Researcher: The target is a sterol-binding protein from Saprospirales.

Target sequence: MTFEEFKAGVEKAGAKAPNLGKSLKLNLDEGTIHIDMTGDNGAVVTEEDKEADTVVTTNVDTLDQLRTGQLNPMMAMMGGKVKIKGDMGLAMKLQGLLS

Starting nanobody, numbered sequentially along the chain: QVQLVESGGGLVQPGGSLRLSCAASGFEGSGLIIPLEGWFRQAPGQGLEAVAAIDVRSGRTYYADSVKGRFTISRDNSKNTLYLQMNSLRAEDTAVYYCAFETSSYDYGPIFILYWGQGTLVTVSS

Here is the predicted structure of the unmutated complex.
Amino acid sequence: MTFEEFKAGVEKAGAKAPNLGKSLKLNLDEGTIHIDMTGDNGAVVTEEDKEADTVVTTNVDTLDQLRTGQLNPMMAMMGGKVKIKGDMGLAMKLQGLLS
Amino acid sequence: QVQLVESGGGLVQPGGSLRLSCAASGFEGSGLIIPLEGWFRQAPGQGLEAVAAIDVRSGRTYYADSVKGRFTISRDNSKNTLYLQMNSLRAEDTAVYYCAFETSSYDYGPIFILYWGQGTLVTVSS
Repeated sequence: MTFEEFKAGVEKAGAKAPNLGKSLKLNLDEGTIHIDMTGDNGAVVTEEDKEADTVVTTNVDTLDQLRTGQLNPMMAMMGGKVKIKGDMGLAMKLQGLLS
Repeated sequence: QVQLVESGGGLVQPGGSLRLSCAASGFEGSGLIIPLEGWFRQAPGQGLEAVAAIDVRSGRTYYADSVKGRFTISRDNSKNTLYLQMNSLRAEDTAVYYCAFETSSYDYGPIFILYWGQGTLVTVSS
């Protein structure tokens, strides 16, 4: 899966996102995706490398493996494949929102 | 109705010990399978760190290098309770500790869903 294909999926999922009053940044090996969920009309998704309430550091292949059930999320975090910083209340909601 | 409740946090001196508990409820009759249970922590201004995990079926344990030899994860199957025994505590162990249960179900398809507790504060200070 390419970065562009992955971003398009994020944009599609983001169109349905509720207003969480928070923003999320995906720091991927392939590029940056910033997801602003502070609006009432779905999330605003850009490639801007700017501040976010929660930052997830990983890569596209890891996220695709998590999405398809090929990778165990707890073991991914134990192995350093996924790193999470910032607002943990938002981080705890992300799996339900992105799947 | 799935709920995870941590307890056992508090203030302790360096070199001391604490035992954290995570009581799970609402999983019976849910159809959820829980292959992994674990502990995570977040120190002020830091990222979330995985501390320890246990494979529920096999009993195999996993630890972060920073806690190996000092922390022990265990569970009591009869009480559906996860524990973290923390010995030889250091100031850098100060954090909010969260338990997490990783679940799967036929209804979810192939993915795993994590359930999280609200956290319990551990402060290691003189």

Modeller: Every structure here, and every gain, loss or tie in binding, is computed rather than measured.

Researcher: The binder's Ile33, in CDR1, has no steady contact with the target. Give a verdict on I33P: tighter, looser, or the same binding?

Modeller: Tighter, by prediction, so this becomes the working design. Pro33 makes no lasting contact either. Elsewhere, binder Tyr98 gains packing against target Met88, while binder Ala53 and Leu114 lose theirs against target Met74 and Pro73, respectively. Proline may stiffen the loop in a useful shape, but the contacts don't explain the gain.

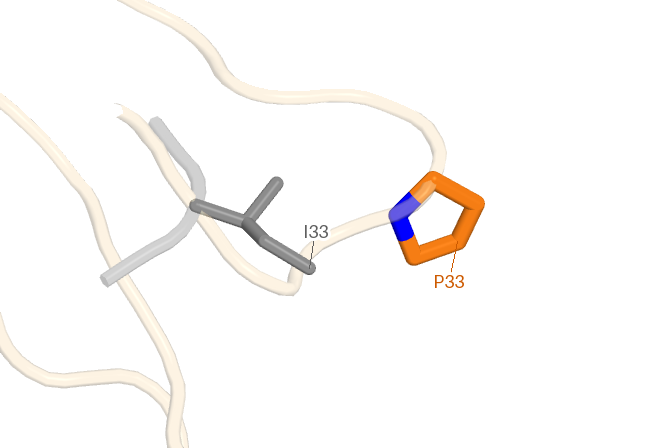
I33P, with the old binder laid onto the new pose, the old side chain gray and the new one orange; target residues, blue in close-ups, are too distant to appear. Only one of the repeated predictions is pictured each time, with dashes for its possible hydrogen bonds; some don't hold up in repeat predictions, and the text doesn't count them.

Researcher: In CDR3, Glu102 hydrogen-bonds to the target's Asn72 and to the backbone of Met74, and also rests against that methionine. Is the E102G variant a weaker or stronger partner?

Modeller: Much weaker, the predictions suggest. No reliable bound arrangement emerges. Target Met74 lies at the start of a helix, where exposed backbone NH groups suit a carboxylate, so glycine probably removes an anchor.

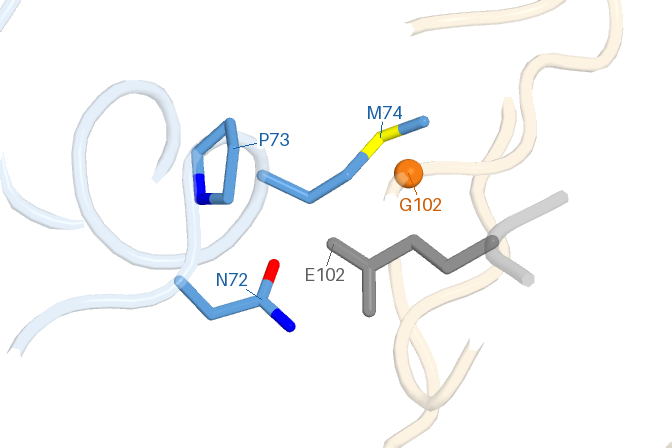
E102G beside target Asn72, Pro73 and Met74.

Researcher: Glu37, in CDR1, only grazes target Met74. Is E37F worth synthesizing if I want tighter binding?

Modeller: No, it is predicted to bind far worse. Phe37 grazes the same methionine, so the contacts leave the loss unexplained. The bulky ring might disturb the binder's own loop packing.

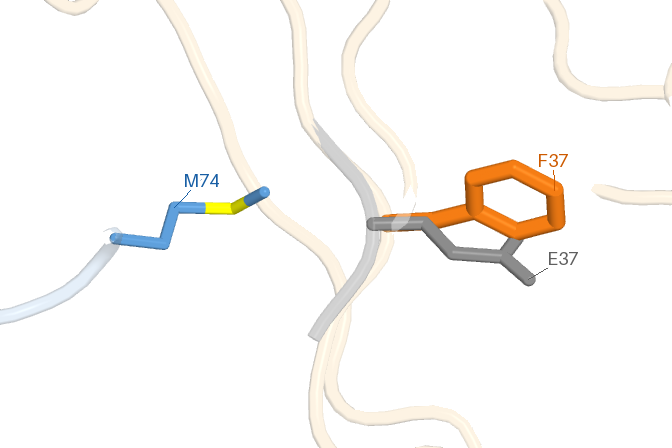
E37F beside target Met74.

Researcher: Pro110, in CDR3, just brushes target Gly69. Tell me plainly whether P110E helps or harms binding.

Modeller: Neither, really, in the predictions, and the working design keeps proline. Glu110 has the same faint contact, which suggests that little depends on this side chain.

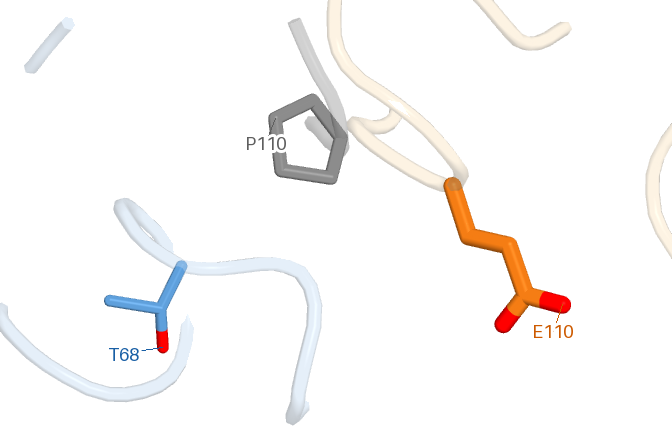
P110E beside target Thr68.

Researcher: Binder Phe112, in CDR3, lies against target Gly69, Leu71, Asn72 and Pro73, next to where Glu102 makes its hydrogen bonds. Is E102M+F112L tighter, looser, or the same?

Modeller: Far looser, as modelled, with no dependable placement on the target. Methionine cannot reproduce the carboxylate's hydrogen bonds, and leucine offers less surface than the ring. Either could contribute, and this pair cannot separate them.

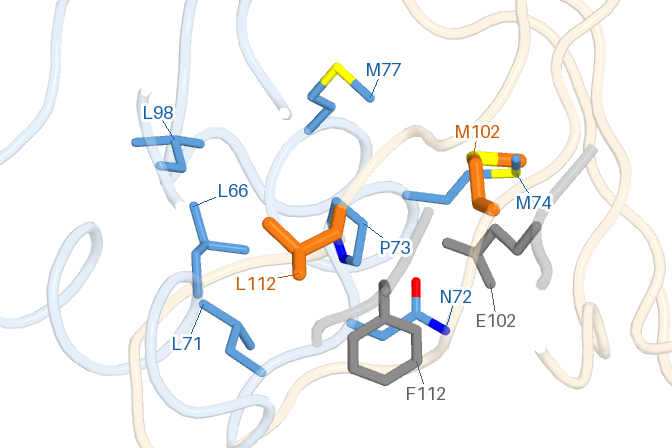
E102M+F112L laid onto the earlier design's pose, with target residues including Leu71, Asn72, Pro73 and Met74.

Researcher: E102W+I113H replaces that same glutamate along with CDR3's Ile113, which skims target Gln95. A weaker or stronger partner?

Modeller: Much weaker, it appears from the prediction. The pose is too uncertain to read new contacts. Putting a large indole in place of the hydrogen-bonding carboxylate is a plausible cause, though the histidine's share is unknown.

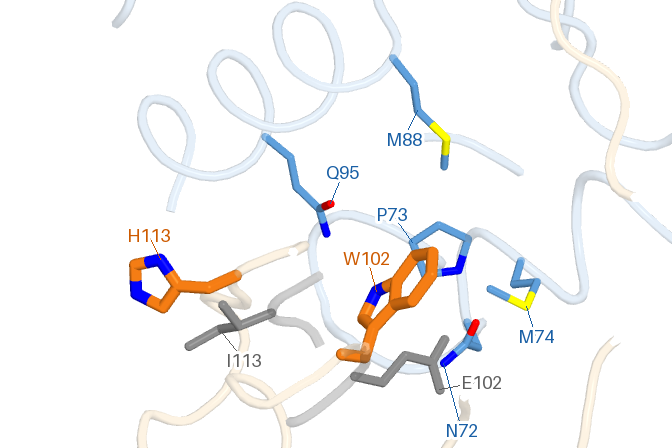
E102W+I113H with target Asn72, Pro73, Met74, Met88 and Gln95.

Researcher: E102M+P110T changes the binder's link to target Asn72 and Met74, plus the proline that brushes Gly69. Is it worth making?

Modeller: No, expect far worse binding. Binder Met102 lies against target Asn72 and Pro73 without either hydrogen bond, and Thr110 has no steady contact. Binder Leu48 picks up target Met77, while binder Gln42 loses its packing with Met88. Nonpolar contact seems a poor substitute for those bonds, although two swaps are involved.

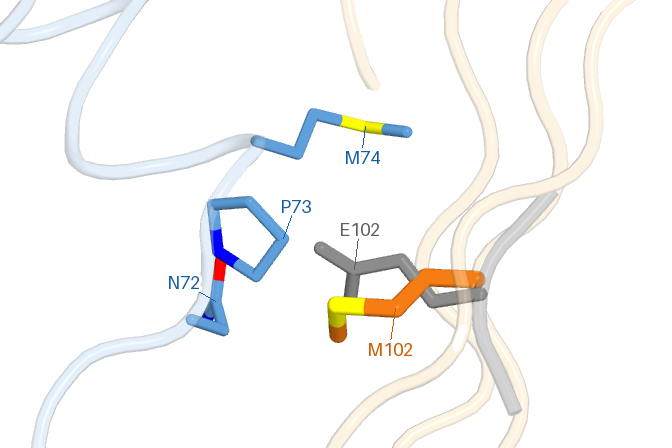
The E102M swap of this pair, with target Asn72, Pro73 and Met74.

Researcher: In CDR1, Leu36 nestles against target Met74 and Met75, while Glu37 grazes Met74. Does L36S+E37S help or harm?

Modeller: It harms predicted binding greatly. Both serines hardly reach Met74, though binder Leu114 regains target Pro73. Small polar side chains probably leave the methionines poorly covered, but neither swap is isolated here.

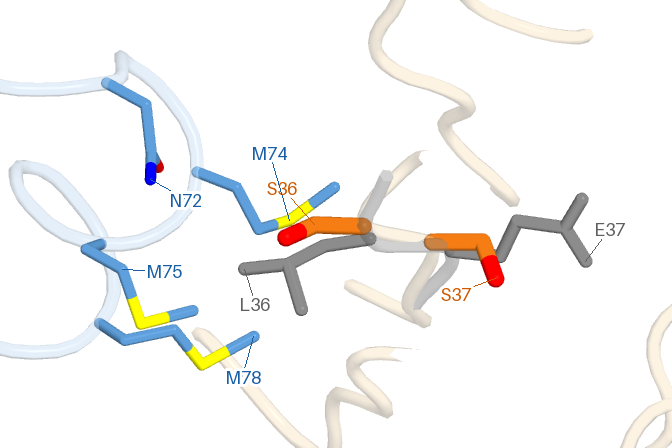
L36S+E37S with target Asn72, Met74, Met75 and Met78.

Researcher: E102N puts an amide where the binder's glutamate bonds to target Asn72 and the Met74 backbone. What is the verdict?

Modeller: Far looser, by prediction. Asn102 keeps the hydrogen bond to Asn72 but loses both the bond and the packing with Met74. Target Met88 also trades contact with binder Gln42 for Trp116. Polarity alone seems insufficient: the site probably needs glutamate's reach, its charge, or both.

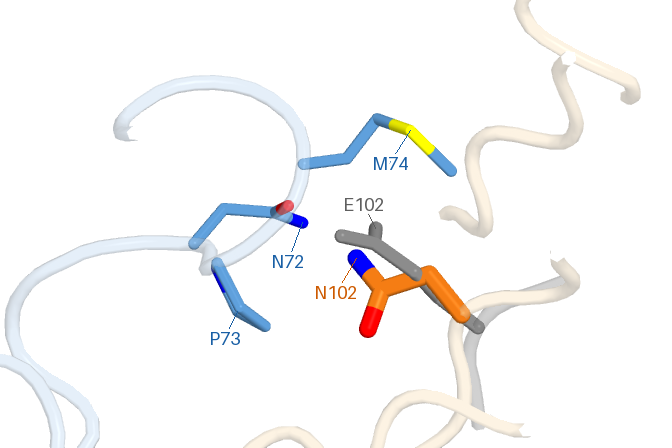
E102N beside target Asn72, Pro73 and Met74.

Researcher: L36V changes only the binder leucine that covers target Met74 and Met75. Is that variant weaker or stronger?

Modeller: Much weaker, as computed. Val36 still meets both methionines, while binder Phe112 loses target Leu71. That hardly accounts for so large a drop. Perhaps the shorter, beta-branched valine fits less snugly or shifts the loop.

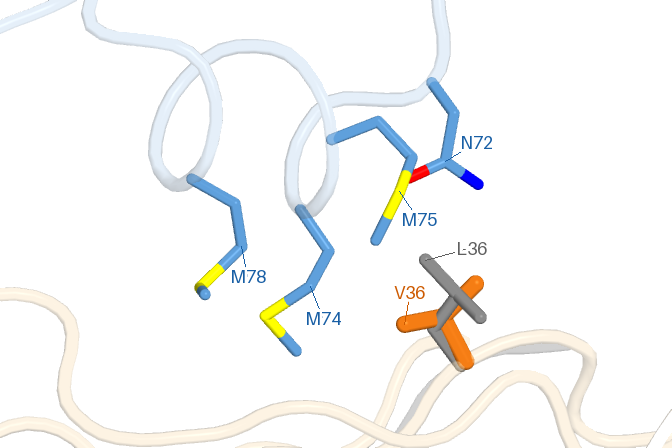
L36V with target Asn72, Met74, Met75 and Met78.

Researcher: What about E102M alone, replacing the binder side chain that holds target Asn72 and Met74? Is it worth synthesizing?

Modeller: No, its predicted binding is far worse, and it finds no convincing pose. This swap is therefore damaging without either earlier companion. Methionine is similar to glutamate in length, which points to the carboxylate as the missing feature.

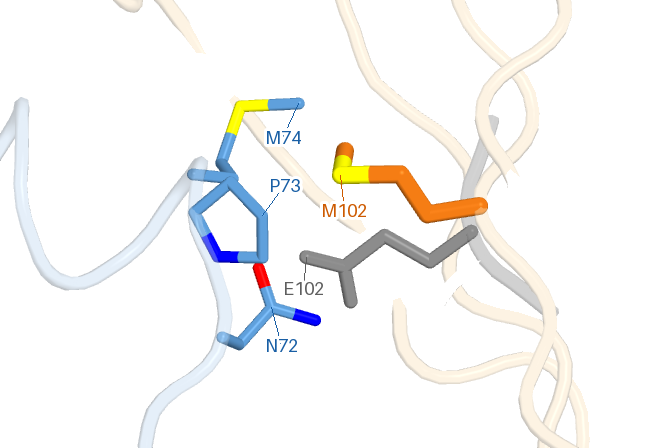
E102M beside target Asn72, Pro73 and Met74.

Researcher: Binder Ile113 only skims target Gln95. Plainly, does I113R help or harm?

Modeller: It helps predicted binding and joins I33P in the working design. Arg113 also just skims Gln95, and binder Phe112 loses target Gly69, so the contacts offer no explanation. A flexible, charged side chain may suit this edge of the interface better than a hydrophobic one.

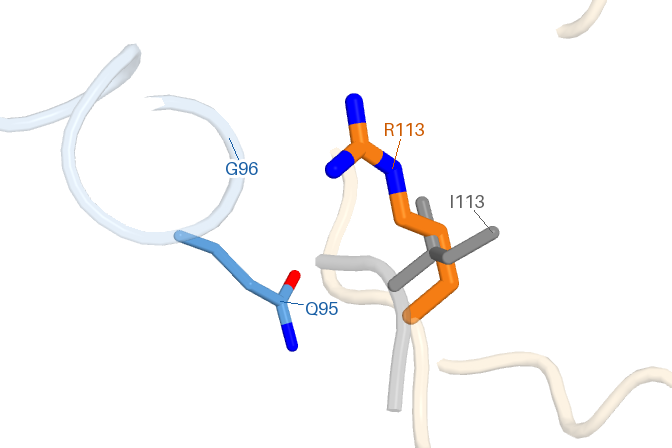
I113R beside target Gln95 and Gly96.

Researcher: Binder Phe112 now rests on target Leu71, Asn72 and Pro73, and its backbone hydrogen-bonds to Gln95. Is F112R tighter, looser, or the same?

Modeller: Looser, in the prediction. Of those contacts, Arg112 keeps only Pro73. Binder Ile111 and Leu114 gain target Arg67 and Met74, respectively, but binder Glu102 loses its bond and packing with Met74. The flat ring probably seats CDR3 so that the glutamate can reach the helix.

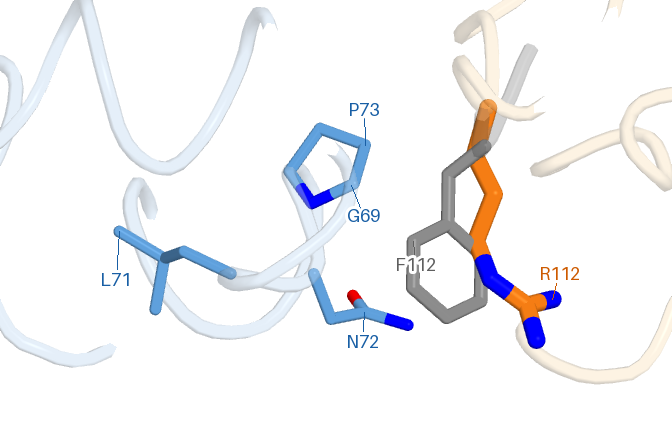
F112R with target Gly69, Leu71, Asn72 and Pro73.

Researcher: Back at binder Leu36, against target Met74 and Met75, does L36Y make a weaker or stronger partner?

Modeller: Weaker, as modelled. Tyr36 keeps both methionines and adds target Asn72, while binder Ala53 gains Met74 and binder Tyr62 gains Met75. However, binder Glu102 stops packing against Met74, and binder Phe112 loses Leu71 and Asn72. The larger ring seems to gain its contacts at CDR3's expense.

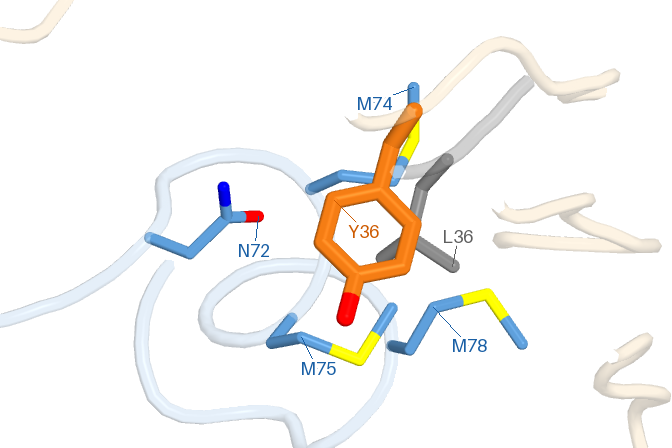
L36Y with target Asn72, Met74, Met75 and Met78.

Researcher: L36W+F112N changes both the binder leucine on those methionines and the ring on target Leu71, Asn72 and Pro73. Is it worth making for tighter binding?

Modeller: No, it is expected to bind worse. Trp36 spans target Met74, Met75 and Met78, but Asn112 retains only Pro73 and loses the backbone bond to Gln95. Binder Leu114 gains Met74 as Glu102 lets go of it. This resembles F112R, though either swap could be responsible.

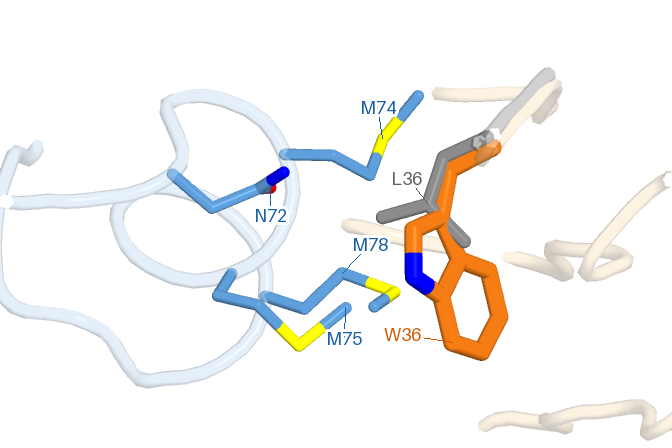
The L36W swap of this pair, with target Asn72, Met74, Met75 and Met78.

Researcher: Ala53, in CDR2, sits against target Met78, and the backbone of CDR3's Leu114 hydrogen-bonds to target Gln95. Does A53S+L114D help or harm?

Modeller: It does great harm to predicted binding, leaving no trustworthy pose. Both swaps bring polar groups toward a largely nonpolar surface, where shedding water would be costly, especially for aspartate. Their separate effects are unknown.

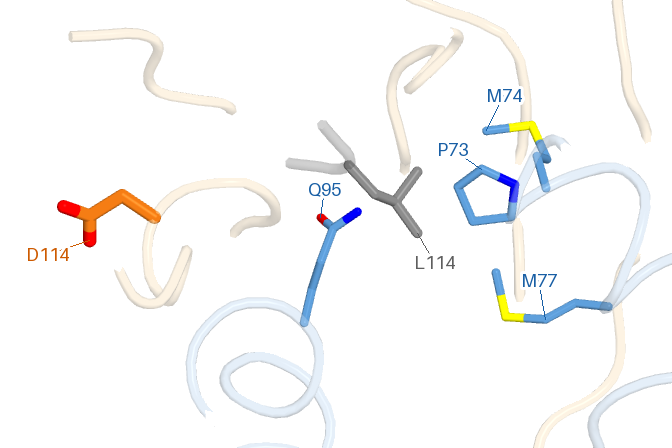
L114D, with the variant laid onto the earlier design's pose, near target Pro73, Met74, Met77 and Gln95.

Researcher: In CDR1, Glu37 and Gly38 each make only glancing contact with target Met74. Your verdict on E37M+G38A?

Modeller: Tighter, by prediction, and both swaps enter the working design. Met37 still only grazes Met74, whereas Ala38 now packs against it. The added methyl may fill a small gap, and removing a charge near the methionine may also help. Neither swap can take the credit alone.

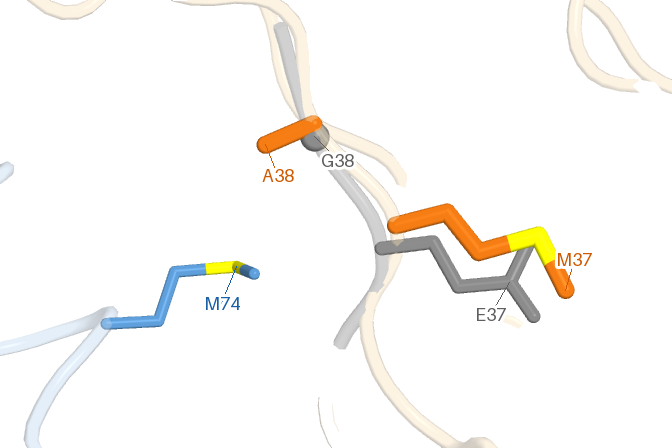
E37M+G38A beside target Met74.

Researcher: Which design comes out best overall?

Modeller: The one carrying I33P+E37M+G38A+I113R. It is predicted to bind far better than the start, and its interface is modelled with confidence.

Its sequence: QVQLVESGGGLVQPGGSLRLSCAASGFEGSGLPIPLMAWFRQAPGQGLEAVAAIDVRSGRTYYADSVKGRFTISRDNSKNTLYLQMNSLRAEDTAVYYCAFETSSYDYGPIFRLYWGQGTLVTVSS

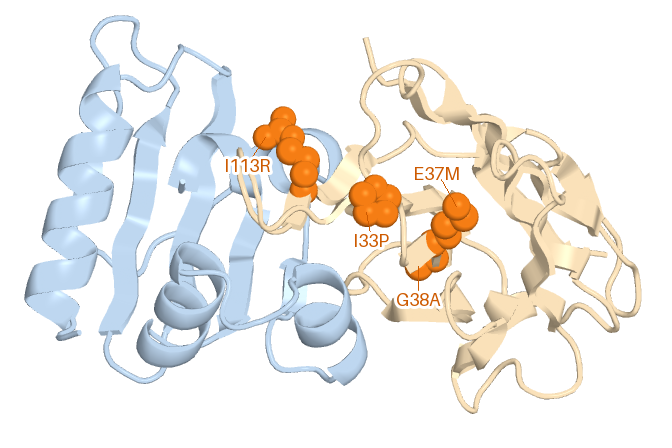
The whole final complex, with the target pale blue, the binder pale orange and the side chains that differ from the start as orange spheres.

Researcher: So what does this target want from a binder?

Modeller: The predictions favor a nonpolar face fitted to the target's methionines. Binder Leu36, Ala38, Phe40 and Leu114 surround target Met74, with Leu36 also covering Met75. Binder Ala50, Ala53 and Tyr62 meet target Met78, while binder Leu48, Tyr98 and Trp116 between them cover target Met77, Met88 and Met92. In the framework, Gln42 and Leu48 add hydrogen bonds to the backbone of target Gly86 and Ile84, though no variant probes the framework.

In CDR3, the predictions favor glutamate at 102, bonding to target Asn72 and the Met74 backbone, and phenylalanine at 112, lying across Leu71 to Pro73. At binder position 36 they prefer leucine to both the smaller valine and the larger tyrosine. Positions with little direct contact matter too: proline is favored at 33, arginine at 113, and methionine at 37 when paired with alanine at 38.

They argue against replacing the binder's Glu102, making position 112 polar, putting phenylalanine at 37, or adding polar side chains at 53 and 114 together. Extra contacts are no guarantee of better predicted binding, particularly when Glu102 or Phe112 loses its own in exchange.